Nanobody design against a Catenulispora GCN5-related N-acetyltransferase

The target is a GCN5-related N-acetyltransferase from Catenulispora: MGKVSYRYAHIEDLDAPTIYALLRLRQEVFIVEWGSSHLDIDGRDTEPSSVHLWAERDGDVLAAVRVVQESDDTLRIERLATRFGARGRGIAGRLLDYAVKMAGERRLLIDVPTALEPWAERFGFARAGDPFIAEGVQQVTMTH

The starting nanobody, numbered sequentially rather than by an antibody scheme: EVQLVESGGGLVQAGGSLRLSCVASGIISSLFEAAWYRQPPGNERDWVATIIDDDTFEADSVKGRFTVSRDNAKNTLYLQMNSLEPEDTATYYCWDLKYSIWGQGTLVTVSS

A model of the two together, with the target as the first chain:
Amino acid sequence: MGKVSYRYAHIEDLDAPTIYALLRLRQEVFIVEWGSSHLDIDGRDTEPSSVHLWAERDGDVLAAVRVVQESDDTLRIERLATRFGARGRGIAGRLLDYAVKMAGERRLLIDVPTALEPWAERFGFARAGDPFIAEGVQQVTMTH
Amino acid sequence: EVQLVESGGGLVQAGGSLRLSCVASGIISSLFEAAWYRQPPGNERDWVATIIDDDTFEADSVKGRFTVSRDNAKNTLYLQMNSLEPEDTATYYCWDLKYSIWGQGTLVTVSS
């Protein structure tokens, strides 16, 4: 069993098979598993400033997250997906750690279910607003 | 189909205890990432406690009084509620993170 590797890149540094694998994982999780009707591939995956971070093992993508530019000094974490069989192993948290390191001094935002707020706090995020309802789940914006 | 079924609610006097259960069925094979929420009468649903793998988290308002746990063999999430107060009166809901599914809820009424 190979070791989990964590990688990140801008779109111009990704090859087609890798981009395809990241988007396929998001489709499996958000559309097929979760039944979301939101447009997942929304045109932001190819923005020059967007960064894709992912975990892989033996050539298989286990988890992925996208970081987009919201403003000059603010980034947003979006599209965090973990393959069903890879959950419960701390992979999503490692991706958050890497996103924080990549952001440096820039502000980093994420929306999480309120049930995951204390989990996100372990990575240095703090609540940045009142809870709101999205897709039947109470969520909160958090900032690092 | 996939279901989460809460049970164990009821009427209890202040200072008492209850244990809530949430049994998962269907494609839910485990409750590795799951939570309890509650909805007080006339209010929105509030987070109560979360379990992620072996880690547990409780809202400040219930910390030290409520404990979340899981029995994987029974595919069941528990909420042990001690030192109950009238402010704990609510319908309690189980939520599974993986499928983003809610149960039907179980009513807890705490009388003074």
């Amino acid at each position: 069993m190979g070791k989990v590797s964590y990688r990140y890149a801008h779109i111009e540094d990704l090859d087609a098979p890798t981009i395809y694998a990241l988007l396929r994982l998001r489709q499996e999780v958000f559309i097929v598993e979760w039944g979301s009707s939101h447009l997942d591939i929304d045109g932001r995956d190819t923005e020059p400033s967007s960064v894709h971070l992912w975990a892989e093992r033996d050539g298989d993508v286990l988890a992925a997250v996208r970081v987009v530019q919201e403003s000059d000094d603010t980034l947003r974490i979006e599209r965090l997906a973990t393959r069903f069989g890879a959950r419960g192993r701390g992979i999503a948290g490692r991706l958050l750690d890497y996103a924080v390191k990549m952001a440096g001094e820039r502000r980093l935002l994420i929306d999480v279910p309120t049930a995951l707020e204390p989990w996100a706090e372990r990575f240095g995020f703090a609540r940045a607003g009142d809870p709101f309802i999205a897709e039947g789940v109470q969520q909160v914006t958090m900032t690092h | 189909e996939v279901q989460l079924v809460e049970s164990g609610g009821g009427l209890v006097q202040a200072g008492g205890s209850l244990r809530l259960s949430c049994v998962a069925s269907g494609i839910i094979s485990s409750l590795f990432e799951a939570a309890w929420y509650r909805q007080p009468p006339g209010n929105e649903r509030d987070w109560v406690a979360t379990i992620i793998d072996d880690d547990t988290f409780e809202a400040d308002s219930v910390k030290g009084r409520f404990t979340v746990s899981r029995d994987n063999a029974k595919n069941t999430l528990y909420l042990q509620m001690n030192s109950l107060e009238p402010e704990d009166t609510a319908t309690y809901y189980c939520w599974d993170l993986k499928y983003s599914i809610w149960g039907q809820g179980t009513l807890v009424t705490v009388s003074s």

Every structure and outcome here is a computed prediction, with no laboratory measurement behind it.

1. Before T50L/I52L goes on an order sheet, is it expected to hurt binding? Result: Yes, predicted binding suffers. In the starting binder's CDR2, T50 hydrogen-bonds to the backbone of target A115, and I52 rests against target L116 and W119. The variant cannot be placed reliably. Leucine lacks threonine's hydroxyl and branches differently from isoleucine, so either substitution could be responsible. The starting design remains the template, the best design so far and the basis of the next trial.

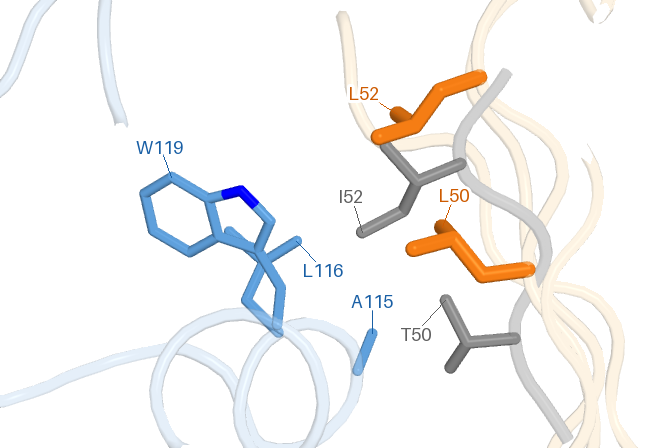
T50L/I52L beside target A115, L116 and W119, with old side chains gray, new ones orange and target residues blue. These views use one predicted model apiece and draw its polar contacts as dashes; the description keeps to bonds found in a majority of the models.

2. Is there any binding penalty from L97F? Result: Yes, a penalty is predicted. Binder L97, in CDR3, makes a hydrophobic contact with target L116. Phenylalanine is also hydrophobic, yet no convincing complex emerges, perhaps because its rigid ring fits poorly in this template.

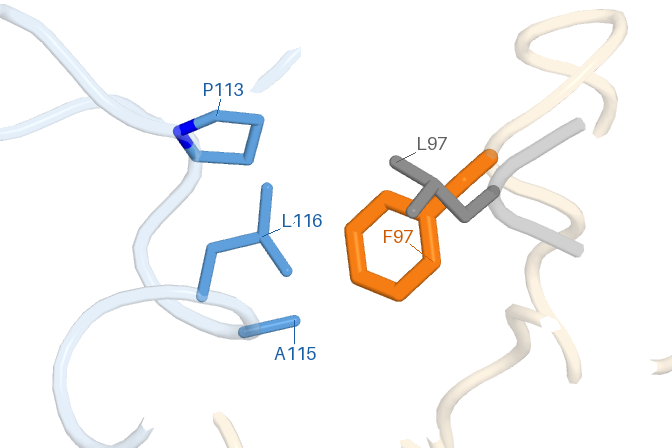
L97F near target P113, A115 and L116.

3. How does predicted affinity change with D55E/F57L? Result: It falls. Binder D55 forms a salt bridge with target R122, while binder F57 lies across the helical target residues P118, W119 and R122. The variant's placement is uncertain. Charge and hydrophobicity are both conserved, which suggests that the acid's length, the ring's shape or both matter.

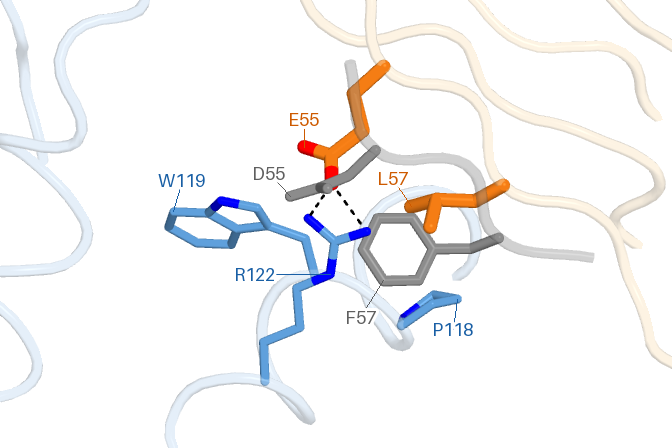
D55E/F57L with target P118, W119 and R122.

4. Should T50W/D53Y be avoided? Result: Yes, modelled binding drops. Binder T50 loses the hydroxyl that bonds to target A115, and binder D53, which only grazes target G88, becomes a large aromatic residue. Crowding is plausible at either site, but there is no dependable structure to check.

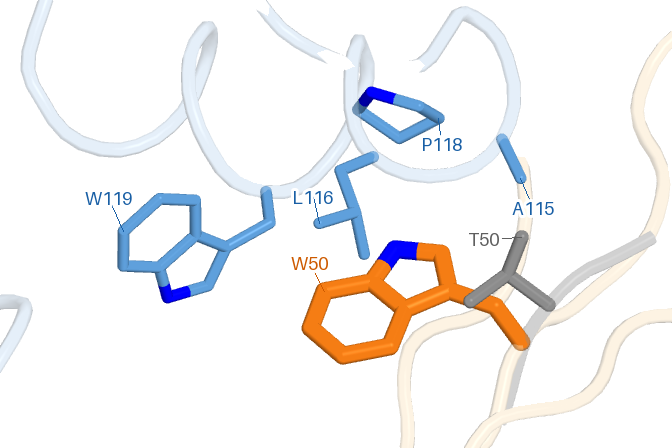
T50W with target A115, L116, P118 and W119.

5. Would E33A/Y99H be a step backward for this binder? Result: No, it is a predicted step forward and becomes the template. Binder E33, in CDR1, only brushes target R87 and G88, whereas A33 meets target L116. Binder Y99 leans on the target's own E33, but H99 has no stable partner. The whole binder shifts: D53 gains a hydrogen bond to the backbone of target G88, and K98 reaches target W34. Meanwhile binder R45, W47 and L97 lose contact with target Q138, T114 and L116, respectively. The gain may come from this repositioning, and neither substitution can be credited alone.

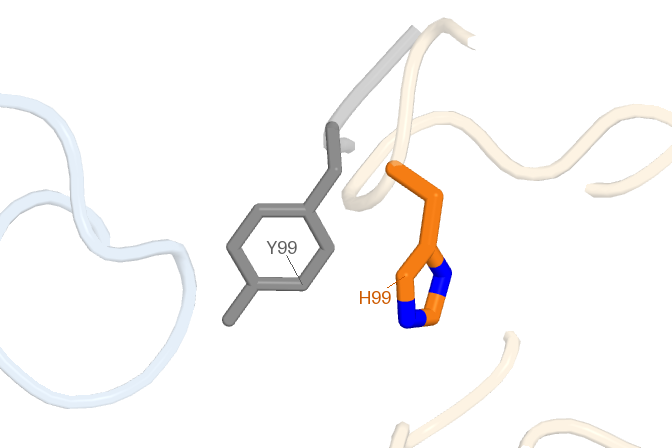
Y99H, with the old binder laid onto the new pose and no target residue near enough to draw.

6. True or false: with D53E/D55E, the binder is predicted to bind less well than the template? Result: True. Binder D53 now hydrogen-bonds to the backbone of target G88, R89 and G90, and binder D55 pairs with target R122. A loop's backbone amides can cradle a carboxylate at a precise distance, so glutamate may overshoot there or at the salt bridge. The variant has no reliable placement to confirm this.

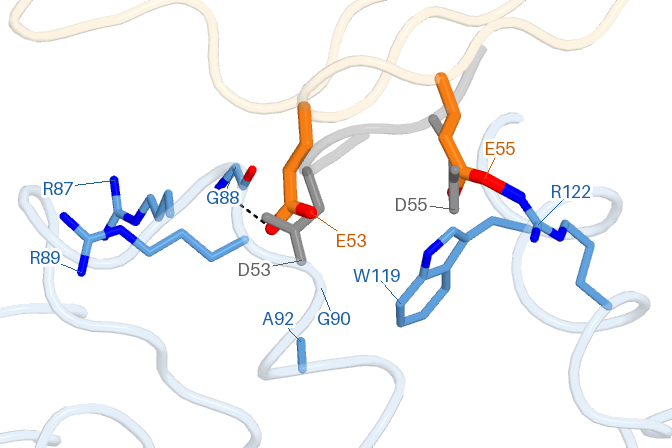
D53E/D55E beside target R87 through G90, W119 and R122.

7. Before ordering F32L/T50S, should we expect it to hurt binding? Result: Yes, predicted binding suffers greatly. Binder F32 lies against target R87, and binder T50 bonds to the backbone of target A115. Leucine gives up an aromatic face suited to arginine, while serine keeps the hydroxyl but drops a methyl group that may orient it. With no trustworthy complex, both explanations stay open.

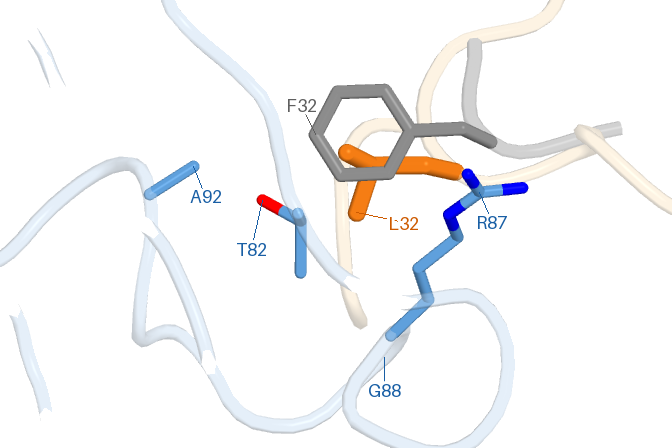
F32L among target T82, R87, G88 and A92.

8. Does T50W/L97E carry a binding penalty? Result: Yes, a large predicted one. In this template binder L97 touches target W34 and P113, a nonpolar setting where a charge would probably be costly. Tryptophan also removes the hydroxyl linking binder T50 to target A115. The variant finds no clear position on the target.

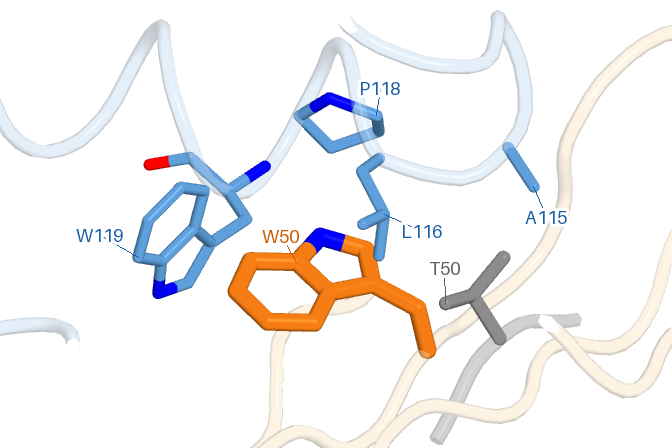
T50W near target A115, L116, P118 and W119.

9. What happens to predicted affinity with K98Y? Result: It rises sharply, and Y98 enters the template. Binder K98 lies against target W34, whereas Y98 lies against target R87. This single substitution earns the credit, plausibly because an aromatic ring sits well against arginine, which would repel lysine. Binder H99 also gains contact with target E33, and binder S100 with target W34, while binder A33 leaves target L116.

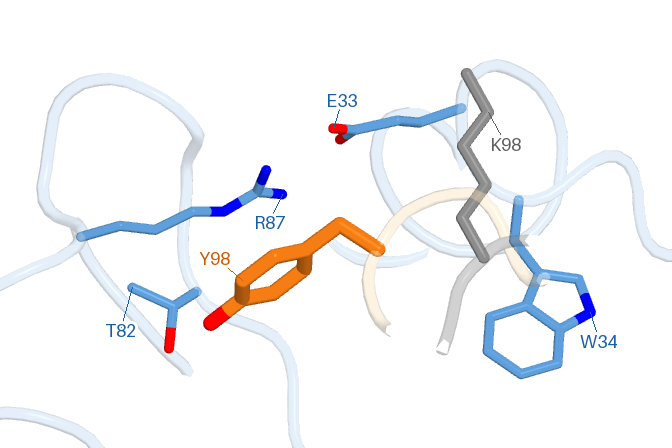
K98Y with target E33, W34, T82 and R87.

10. Is S29T/F57M one to avoid? Result: Yes, computed binding drops steeply. Binder position 29 only skims target F84 either way, and binder M57 touches the same target residues as F57: P118, W119 and R122. The contacts do not explain the loss, although a flexible methionine may be a poor stand-in for a flat ring.

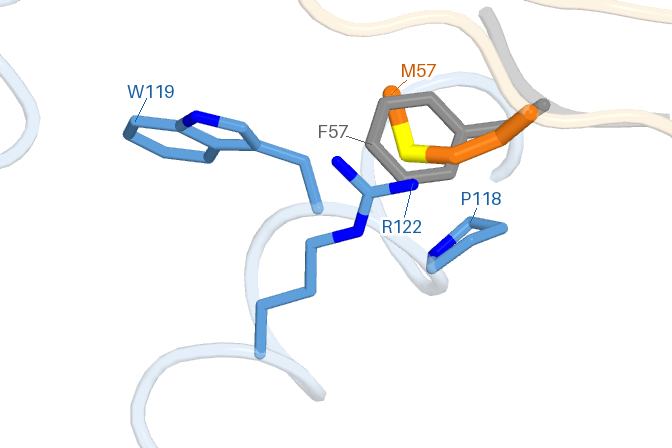
F57M against target P118, W119 and R122.

11. Would F32L/Y98R set this binder back? Result: Yes, predicted binding worsens greatly. Binder F32 covers target R87 and G88, but L32 makes only glancing contact with target E33, F84 and R87. Binder position 98 moves from target R87 to W34, the partner it had as lysine, and binder H99 and S100 lose their packing. Removing both rings from target R87 while adding a positive charge nearby is a likely cause.

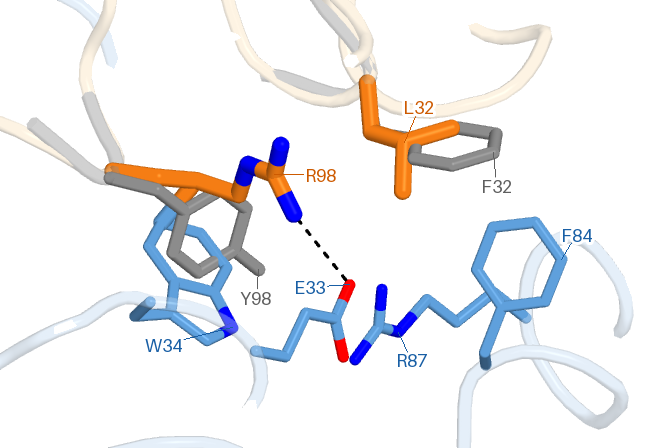
F32L/Y98R with target E33, W34, F84 and R87, the old binder laid onto the new pose.

12. True or false: L97F/Y98N leaves predicted binding weaker than the template's? Result: True, and by a wide margin. Binder L97 now touches target L116, and F97 keeps that contact and adds target P113. Binder N98 still meets target R87, so the contacts alone do not account for the drop. A small amide may simply offer arginine much less surface than tyrosine does.

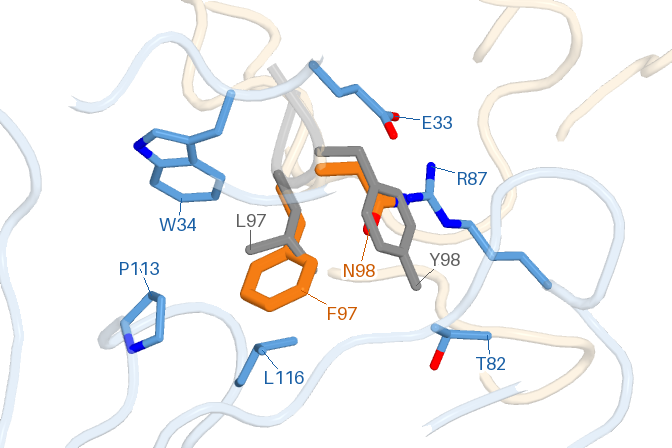
L97F/Y98N with target W34, R87, P113 and L116.

13. Before I28G/L97Y is ordered, is it expected to harm binding? Result: No, it helps in the prediction, and both substitutions join the template. Binder I28 has no lasting target contact, and G28 only brushes target E33 and F84. Binder Y97 keeps leucine's contact with target L116 and extends to P113. The ring may fill this patch better, but F97 reaches the same residues in a losing pair, and the glycine could also contribute.

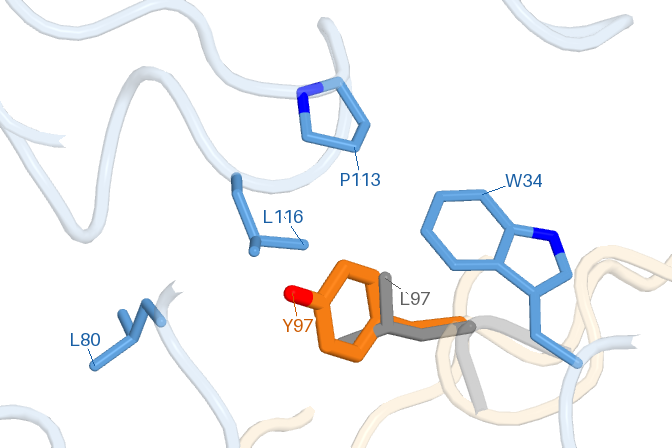
L97Y among target W34, L80, P113 and L116.

14. Any binding penalty from T50R/S100T? Result: Yes, a heavy one is predicted. Binder T50 both touches and hydrogen-bonds to target A115, and binder S100 sits against target W34. No reliable complex is found. A long, charged arginine probably fits badly in threonine's place, though the added methyl group at position 100 may matter too.

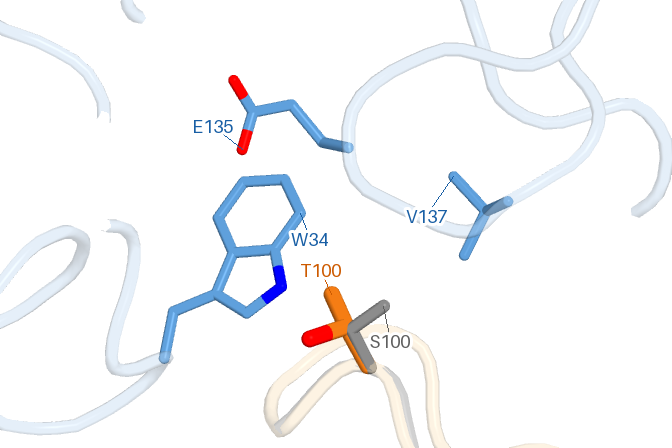
S100T near target W34, E135 and V137, the variant laid onto the earlier design's pose.

15. How does predicted affinity respond to G28L/F32M? Result: It rises, and this variant becomes the template. Binder L28 settles against target E33 and F84, which G28 hardly reaches, and binder S30 also gains contact with F84. Binder M32 preserves phenylalanine's contacts with target R87 and G88, so a ring is not essential here. Fuller packing around target F84 may explain the gain, though the two substitutions are not tested separately.

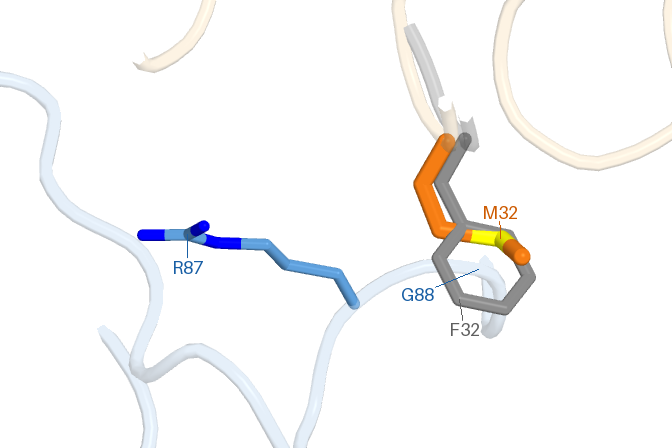
F32M beside target R87 and G88.

16. Should S30V/Y97V be avoided? Result: Yes, predicted binding drops. Binder V30 touches target F84 just as serine does. Binder Y97 spans target P113 and L116, but the shorter V97 reaches only L116. Binder M32 also loses target G88, and binder S100 loses a hydrogen bond to the backbone of target E135. These losses suggest that a small residue at 97 supports the interface less well.

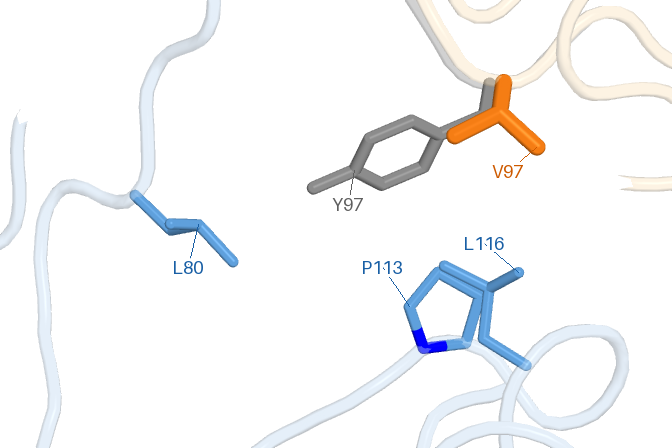
Y97V with target L80, P113 and L116.

17. Would A35D/D53E be a step backward? Result: Yes, modelled binding worsens severely. Binder A35 lies at the edge of contact with target A115, and binder D53 hydrogen-bonds to the backbone of target G88 and G90. The variant cannot be positioned with confidence. Aspartate at 35 may bury a charge, and glutamate at 53 may again be too long for the target loop.

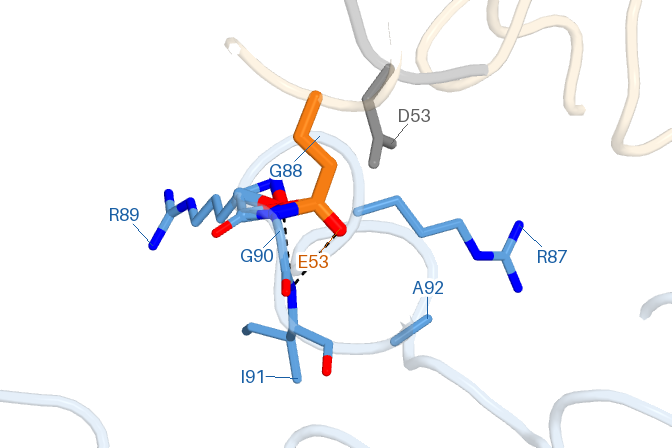
D53E beside target R87 through A92.

18. True or false: with I52V/H99N, predicted binding falls short of the template's? Result: True, it is weaker. Binder I52 touches target L116 and W119, while the smaller V52 retains only W119. Binder H99 by now hydrogen-bonds to target E33, but N99 scarcely reaches target E33 or W34. Binder S100 gains a hydrogen bond to target W34, yet binder S100 and W102 lose theirs to the backbone of target E135 and G136. Shortening either side chain could loosen the fit.

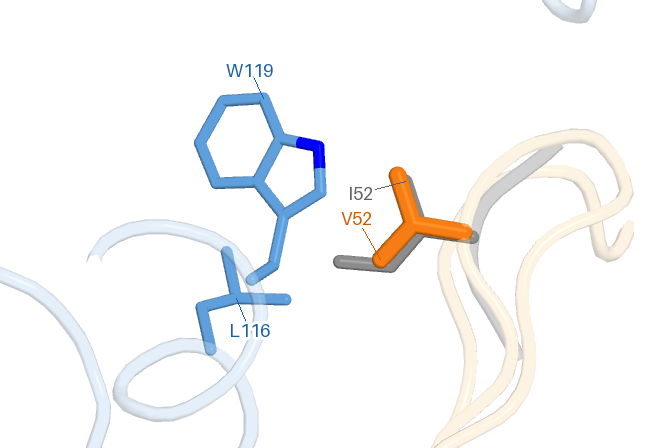
I52V against target L116 and W119.

The best design overall comes from trial 15 and carries I28L/F32M/E33A/L97Y/K98Y/Y99H. It is predicted to bind far better than the start, with a confidently modelled interface: EVQLVESGGGLVQAGGSLRLSCVASGILSSLMAAAWYRQPPGNERDWVATIIDDDTFEADSVKGRFTVSRDNAKNTLYLQMNSLEPEDTATYYCWDYYHSIWGQGTLVTVSS

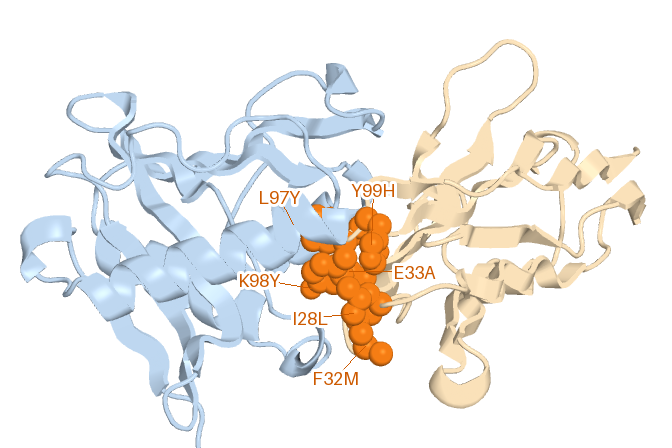
The whole final complex, with the target pale blue, the binder pale orange and the side chains that differ from the start as orange spheres.

Along the target's helical face, the predictions favor keeping the binder's CDR2 intact. That means a compact, hydroxyl-bearing T50 for the backbone of target A115, hydrophobic I52 for target L116 and W119, and aromatic F57 across target P118, W119 and R122. Short acids are favored, with binder D53 at the backbone of target G88 and G90 and binder D55 at target R122. Binder Y37, W47, W95 and W102, never varied, add aromatic packing and hydrogen bonds around target P113 to A115, P118, G136 and V137.

In CDR3, the clearest preference is for tyrosine at 98 against target R87. The predictions also favor a design with binder Y97 spanning target P113 and L116, H99 bonding to target E33, and a small S100 beside target W34 and E135. In CDR1, they favor nonpolar side chains: L28 at target F84, M32 along target R87 and G88, and a small alanine at binder position 33.

The predictions disfavor variants that replace binder T50, lengthen the acids at 53 and 55, remove the ring at 57 or 98, shrink 52 or 97, or put a negative charge at 35 or 97. Most of these lessons rest on paired substitutions, so they are less certain for any one position than the preference for Y98.